Scientist: The surface to be covered on this target, a type VII secretion target protein from Micromonosporaceae, runs along its helices and onto the loops between them, mixing hydrophobic side chains with polar and charged ones. The binder is a 93-residue minibinder.

The target sequence is MTLKAAIDALHTDATTWDETSGVLSRAAEEANALTLTEGQLSWASRPTGLLDTYAEIQAKVGALLAQGAQTHAELARTLDQVATAYERDDEQAAARLGGVWDVRD

The starting binder is SRILILILRILIIALEVFRQFVQSMADDDNDDAAEALAEAISDYIDKLKDMLDEAEGGDADDPDILEDVAKVLLDAFRKIRDALSDADDDDDD

Backbone model:
Amino acid sequence: MTLKAAIDALHTDATTWDETSGVLSRAAEEANALTLTEGQLSWASRPTGLLDTYAEIQAKVGALLAQGAQTHAELARTLDQVATAYERDDEQAAARLGGVWDVRD
Amino acid sequence: SRILILILRILIIALEVFRQFVQSMADDDNDDAAEALAEAISDYIDKLKDMLDEAEGGDADDPDILEDVAKVLLDAFRKIRDALSDADDDDDD
């Protein structure tokens, strides 16, 4: 694997993580929109505790999806920064490694 | 990813807790509806466990897997809401 191929793979990985962040962010928004209120509840006999439990699960699902989206976006930025740093220093990195780096493939 | 695995594990636990709560309500006048909902939740838990096994055994960074997880979660949550509500909101289609 060449250094340029490794840098290109890092940029590709960053794009994948950013796209995943968008999917998770959209899913979080959709989950947060599925609110259930007492007036919508068709189960006439047990509103106590049921709506609270539903709301708790809704909030947990939405928060986890949003946290996943944020984490994936942060990783995407980090991968792009690493790839950019390697693009500037690729000559120096190859020379300093003294041949442990295979620049073919 | 490790984040996907964590999200799946937490969501499976949350759904198991909710299923147990729904089953506790099966002692009352809504016994048949509660049993049907608990069974539907169990089906979604099984789907998520299969996805967790796939993520742990394979490429956890695959964006198609994450998109499928989001779809299963939304479908599960939508079905739970619909089962608990009068379904007037389902007439959009």

What kind of evidence do we have?

Colleague: All structures and binding effects here are computed, not measured. The starting design has no reliably predicted position on the target.

Scientist: What does I3P do, in the binder's first helix?

Colleague: It is predicted to be neutral, so the starting design stays. Proline often disrupts helices, though less so near their beginning. Neither version docks convincingly, so there are no contacts to compare.

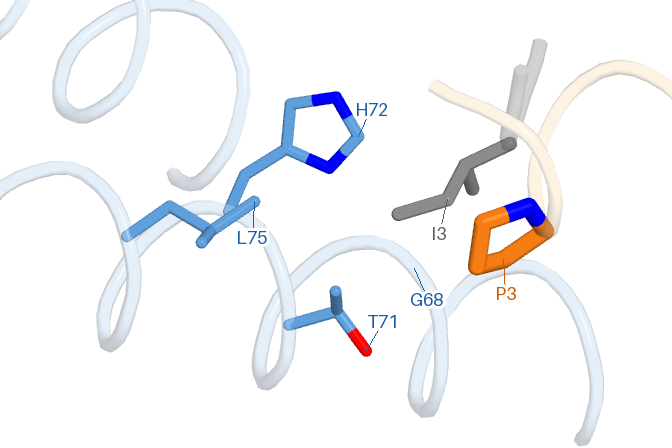
The I3P site near target G68, T71, H72 and L75, with the old side chain gray, the new one orange and target residues blue. Throughout, dashed lines are the polar contacts of just the one model drawn; the text counts only contacts that most of the models share.

Scientist: And A33F, in the second helix?

Colleague: Predicted binding is weaker, and the mutation is dropped. A methyl group becomes a bulky ring, but with the docking still uncertain, the cause is unclear.

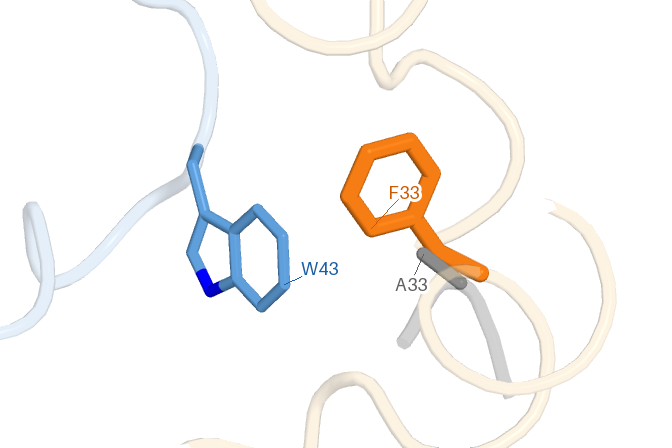
A33F beside target W43.

Scientist: How about A34V/L66V, in the second and third helices?

Colleague: Predicted binding is about the same. Both positions stay hydrophobic, the binder still finds no definite placement, and neither valine is kept.

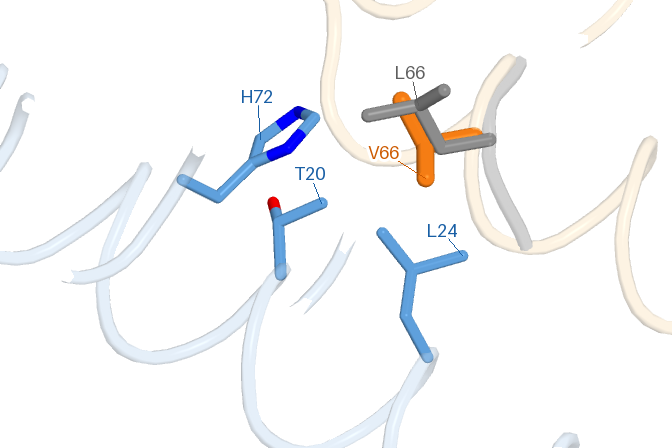
L66V with target T20, L24 and H72.

Scientist: What happens with L84S, late in the third helix?

Colleague: This mutant is predicted to bind more weakly than the start. Serine gives up hydrophobic surface, though no dependable contacts show whether that is the reason.

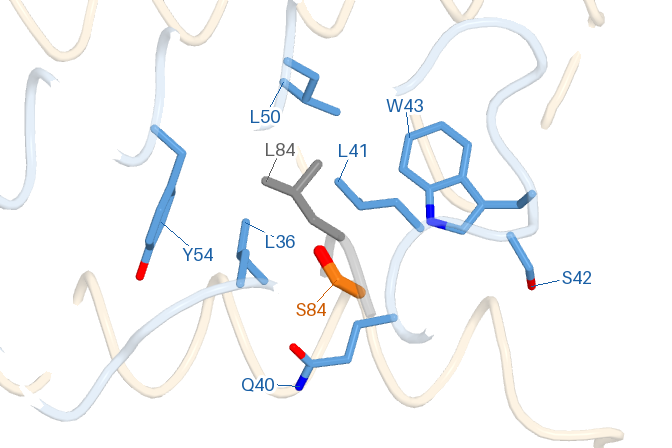
L84S among target residues including L36, W43, L50 and Y54.

Scientist: And D28Q/L84Y?

Colleague: The pair is predicted to be deleterious. It removes a loop charge and puts an aromatic ring at position 84. Both mutants lacking L84 fare worse, hinting that leucine suits the position, but this one carries another mutation and its placement is also unresolved.

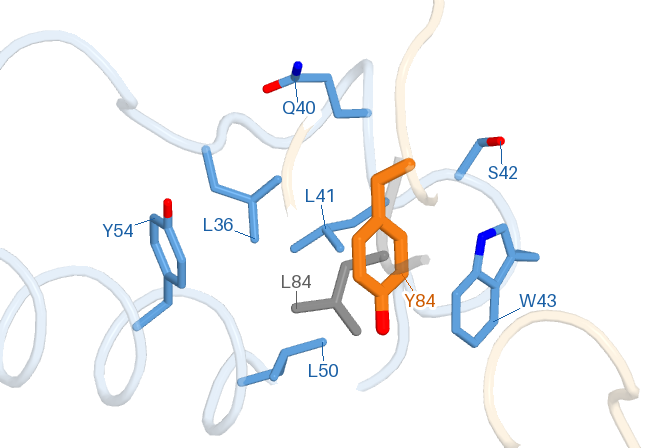
L84Y with target residues including L36, W43, L50 and Y54.

Scientist: What about S1I/S85D, at the N-terminus and in the third helix?

Colleague: Predicted binding weakens, so we keep the starting design. One serine becomes hydrophobic and the other acidic, and no trustworthy interface emerges to explain the result.

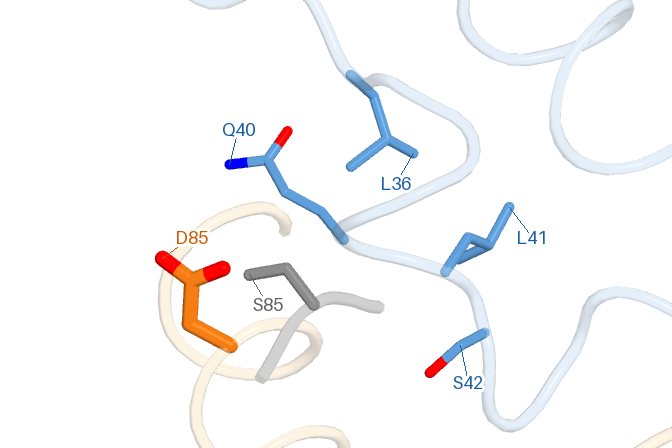
S85D near target L36, Q40, L41 and S42.

Scientist: What does I10D do, in the first helix?

Colleague: It is predicted to bind far more tightly and becomes the best design so far. The binder now has a well-defined placement, with its D10 forming a salt bridge to target K60. Isoleucine cannot pair with a lysine's charge, so the new carboxylate plausibly helps fix how the helix lies on the target.

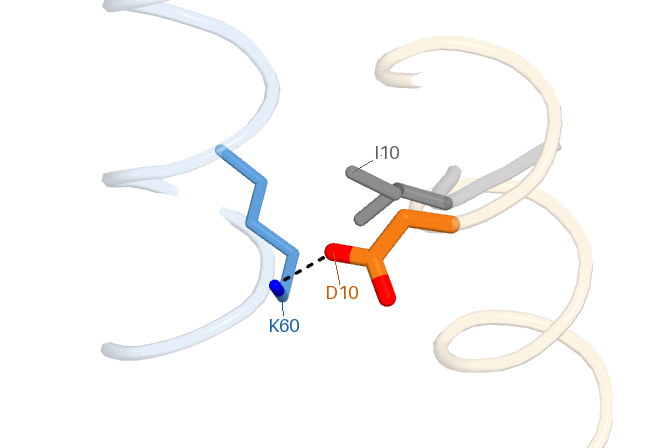
I10D and target K60, with the old binder superimposed on the new pose.

Scientist: With D10 in place, how does I80N/D86Q fare?

Colleague: Predicted binding is much weaker, and the defined placement is lost. In the best design so far, I80 in the third helix rests against target Y54, while D86 in the following loop touches target S42 and makes a backbone hydrogen bond with Q40. A polar asparagine may be a poor partner for the tyrosine ring, but the two mutations can't be separated.

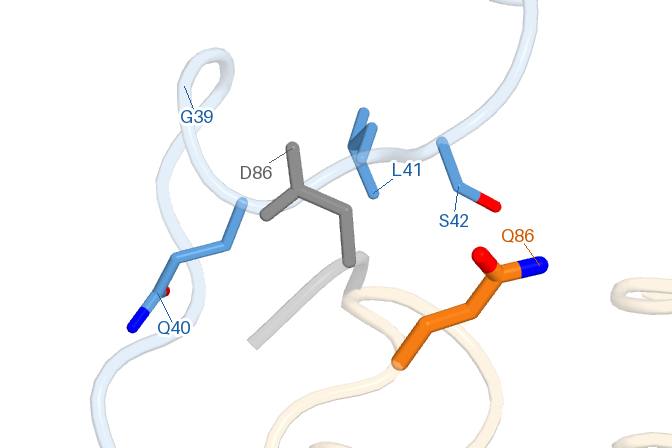
D86Q near target G39, Q40, L41 and S42.

Scientist: And N30G, in the loop before the second helix?

Colleague: It is predicted to be neutral and isn't kept. N30 lies against target W43, whereas glycine has no lasting contact. Binder A33 also leaves W43 and M25 leaves target A44, while L11 reaches target K60. The asparagine's contact seems dispensable.

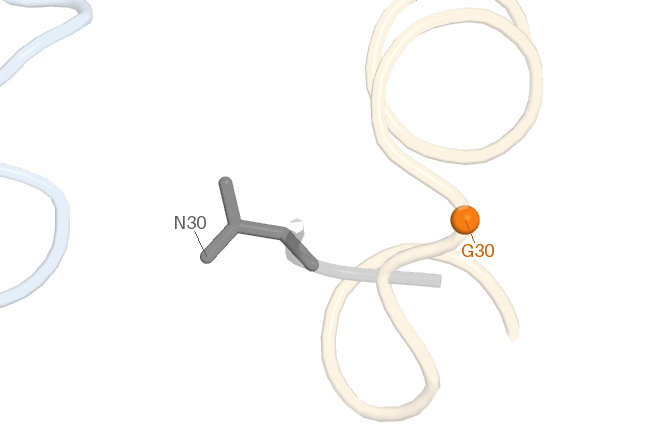
N30G, with the old binder superimposed on the new pose and no target residue close enough to draw.

Scientist: What about P63S/S85I, both in the third helix?

Colleague: The modelled interface deteriorates. P63 sits against target W17 and T20; serine keeps T20 and hydrogen-bonds to H72, but loses the tryptophan. S85 only grazes target L36, Q40 and S42, while isoleucine settles against L36 and Q40. Binder M25 and A33 also lose target A44 and W43, respectively. The new contacts apparently don't cover the losses, though neither mutation can be singled out.

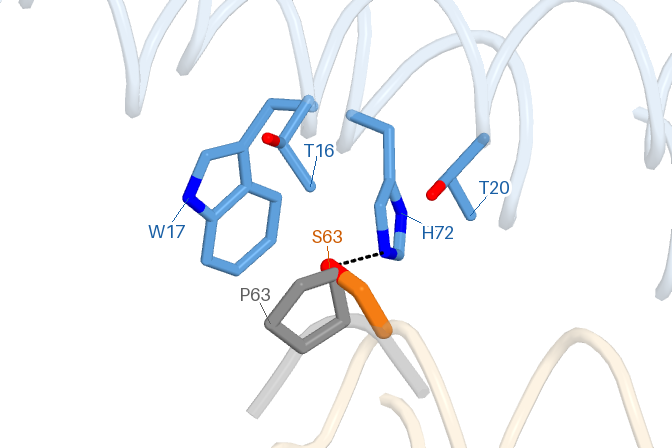
P63S with target T16, W17, T20 and H72.

Scientist: Does D27G, in the loop after the first helix, change anything?

Colleague: Predicted binding is essentially unchanged, and D27 stays. Neither residue engages the target consistently, which fits the lack of effect.

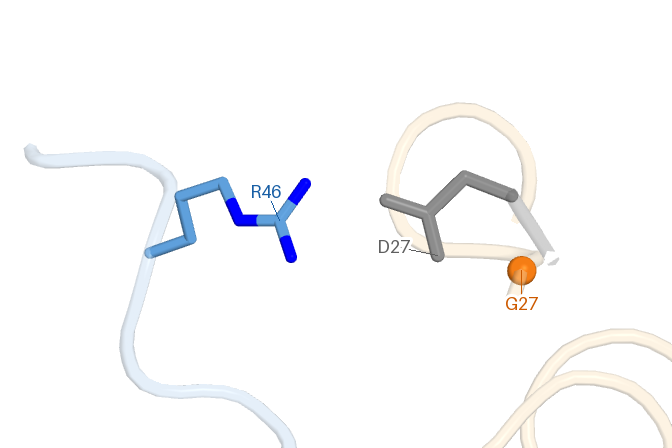
D27G near target R46.

Scientist: What about F77L, in the third helix?

Colleague: The modelled interface improves, and I10D/F77L is now the best design so far. Phenylalanine touches target L34, Y54, I57 and Q58. Leucine gives up I57, keeps the others and adds A31 and V61, suggesting that a smaller, branched side chain fits this mostly hydrophobic patch better. Elsewhere, binder L11, F21 and R81 gain target K60, P47 and L36, respectively, while D86 loses its contacts with Q40 and S42.

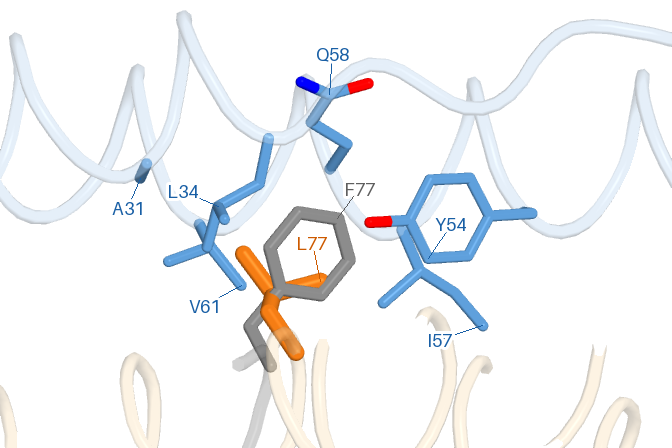
F77L among target A31, L34, Y54, I57, Q58 and V61.

Scientist: And L37Y, in the second helix?

Colleague: It is predicted to bind more weakly, so it is set aside. L37 leans on target W43, but tyrosine holds no stable contact. Binder F21, M25 and A33 also part from target P47, A44 and W43, respectively. The larger ring may displace this end of the binder, and a new salt bridge from binder D29 to target R46 doesn't compensate.

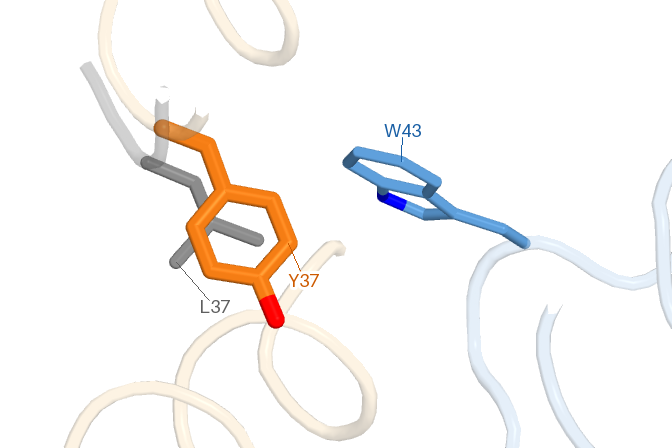
L37Y beside target W43.

Scientist: How does L74W do, in the third helix?

Colleague: The modelled interface deteriorates sharply. Leucine lies across target A27, E30 and A31, whereas tryptophan touches only E30. Binder R78 loses its salt bridge to E30, L77 loses target V61 and M25 loses A44, although I7 gains Q67. The small alanines probably let the helices approach closely, leaving too little room for an indole ring.

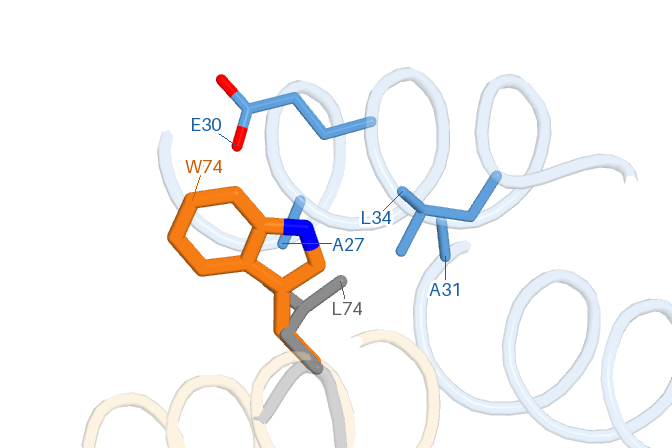
L74W against target A27, E30, A31 and L34.

Scientist: And E67G, earlier in that helix?

Colleague: The predicted effect is neutral, and it isn't carried forward. Glutamate contacts target V23, while glycine merely brushes T20 and L24, and binder P63 shifts from target T20 to T16. The glutamate seems to contribute little.

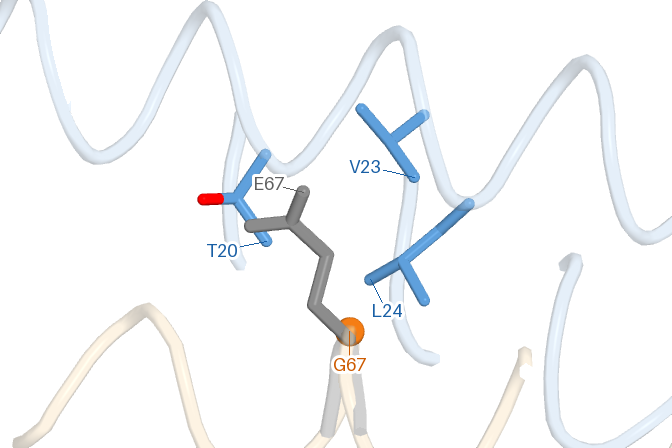
E67G near target T20, V23 and L24.

Scientist: What does L73M do, also in the third helix?

Colleague: It is predicted to be deleterious. Both side chains touch target V61, so the local contacts don't explain it. In the binder's first helix, L4 loses target Q67 and G68, and L11 trades K60 for L64. Methionine may alter how the binder's helices sit together.

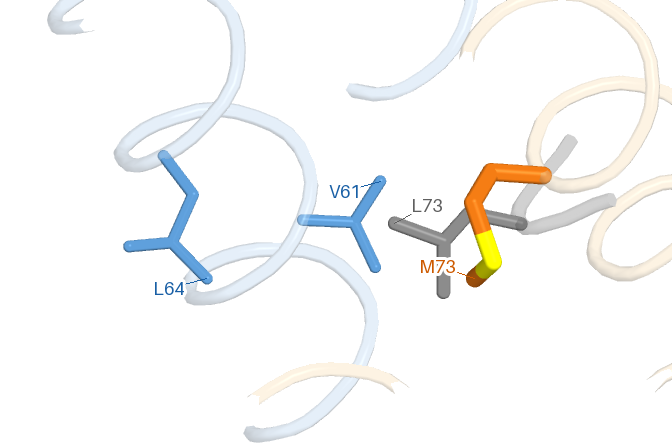
L73M with target V61 and L64.

Scientist: What about L66K?

Colleague: Predicted binding is weaker. Leucine contacts target L24, G68 and H72; lysine retains only H72, adding a hydrogen bond to it. Binder L4 again loses target Q67 and G68, and M25 loses A44. Farther away, R81 gains a hydrogen bond to target Q40 and L84 reaches Y54, without rescuing the mutant. A charged group probably suits the patch around L24 poorly.

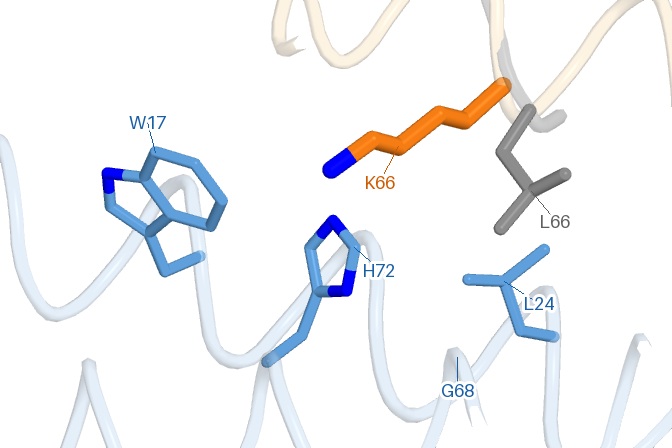
L66K among target W17, L24, G68 and H72.

Scientist: And L77K/R81L, a turn apart in the third helix?

Colleague: This mutant is predicted to bind far more weakly and no longer docks reliably. Lysine brings a charge to where L77 meets target A31, L34, Y54, Q58 and V61. Meanwhile, R81 lies along target L34, T35, L36 and Y54 and hydrogen-bonds to the T35 backbone, which a leucine side chain cannot do. Either change could be responsible.

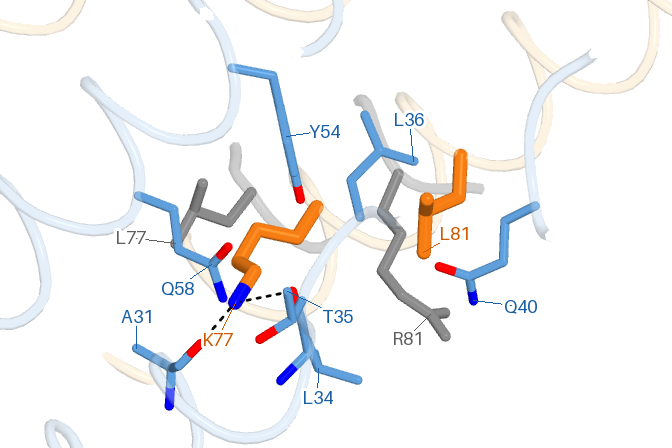
L77K/R81L with target residues including A31, L34, T35, L36 and Y54.

Scientist: How does L66M/L74I fare?

Colleague: It is predicted to bind more tightly, and both mutations are kept. Methionine preserves the contacts with target L24 and H72 and exchanges G68 for L64, perhaps because its flexible chain reaches that leucine while remaining nonpolar. Isoleucine covers the same A27, E30 and A31 as leucine, without tryptophan's bulk. Neither is assessed alone, so the predicted gain belongs to the pair.

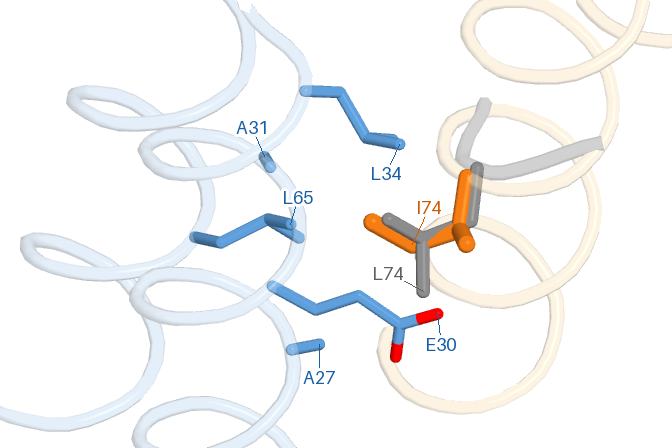
L74I with target A27, E30, A31, L34 and L65.

Scientist: Which design is best overall, then?

Colleague: The one carrying I10D/L66M/L74I/F77L. It has a confidently modelled interface and is predicted to bind far more tightly than the start.

Its sequence is SRILILILRDLIIALEVFRQFVQSMADDDNDDAAEALAEAISDYIDKLKDMLDEAEGGDADDPDIMEDVAKVLIDALRKIRDALSDADDDDDD

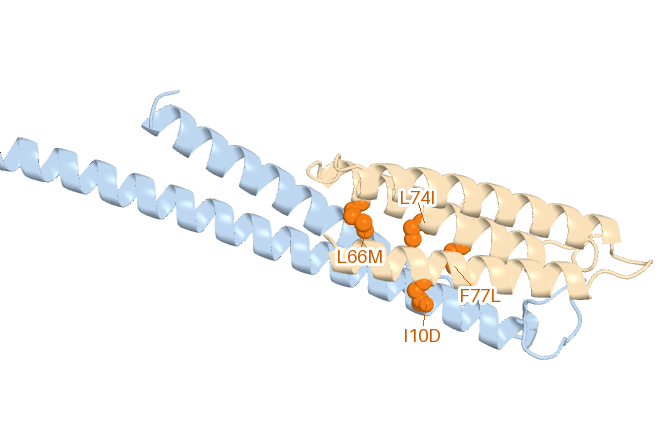
The final complex, with the target pale blue, the binder pale orange and the side chains that differ from the start as orange spheres.

Scientist: So what does this target want from a binder?

Colleague: The predictions favor a long hydrophobic contact, mainly from the first and third helices, with charges placed opposite matching partners. The clearest preference is for aspartate at binder position 10, facing target K60. Around it, binder L4, I7, L8, L11, L15 and F18 cover the target from L50 to G68, while M25 and the start of the second helix meet W43.

In the third helix, they favor leucine over phenylalanine at 77 and, as a pair, methionine at 66 near target L24 and L64 with isoleucine at 74 over A27 and A31. The favored design also retains P63 against target W17, L73 against V61, R78 paired with E30, I80 and R81 against Y54, and L84 against L36, W43 and L50, though not all of these are assessed individually.

They disfavor bulky aromatics at binder positions 33, 37 and especially 74, lysine at 66, methionine at 73 and serine at 84, as well as the pairs I80N/D86Q and L77K/R81L. An added hydrogen bond or salt bridge tends not to help predicted binding when it comes at the cost of close hydrophobic fit.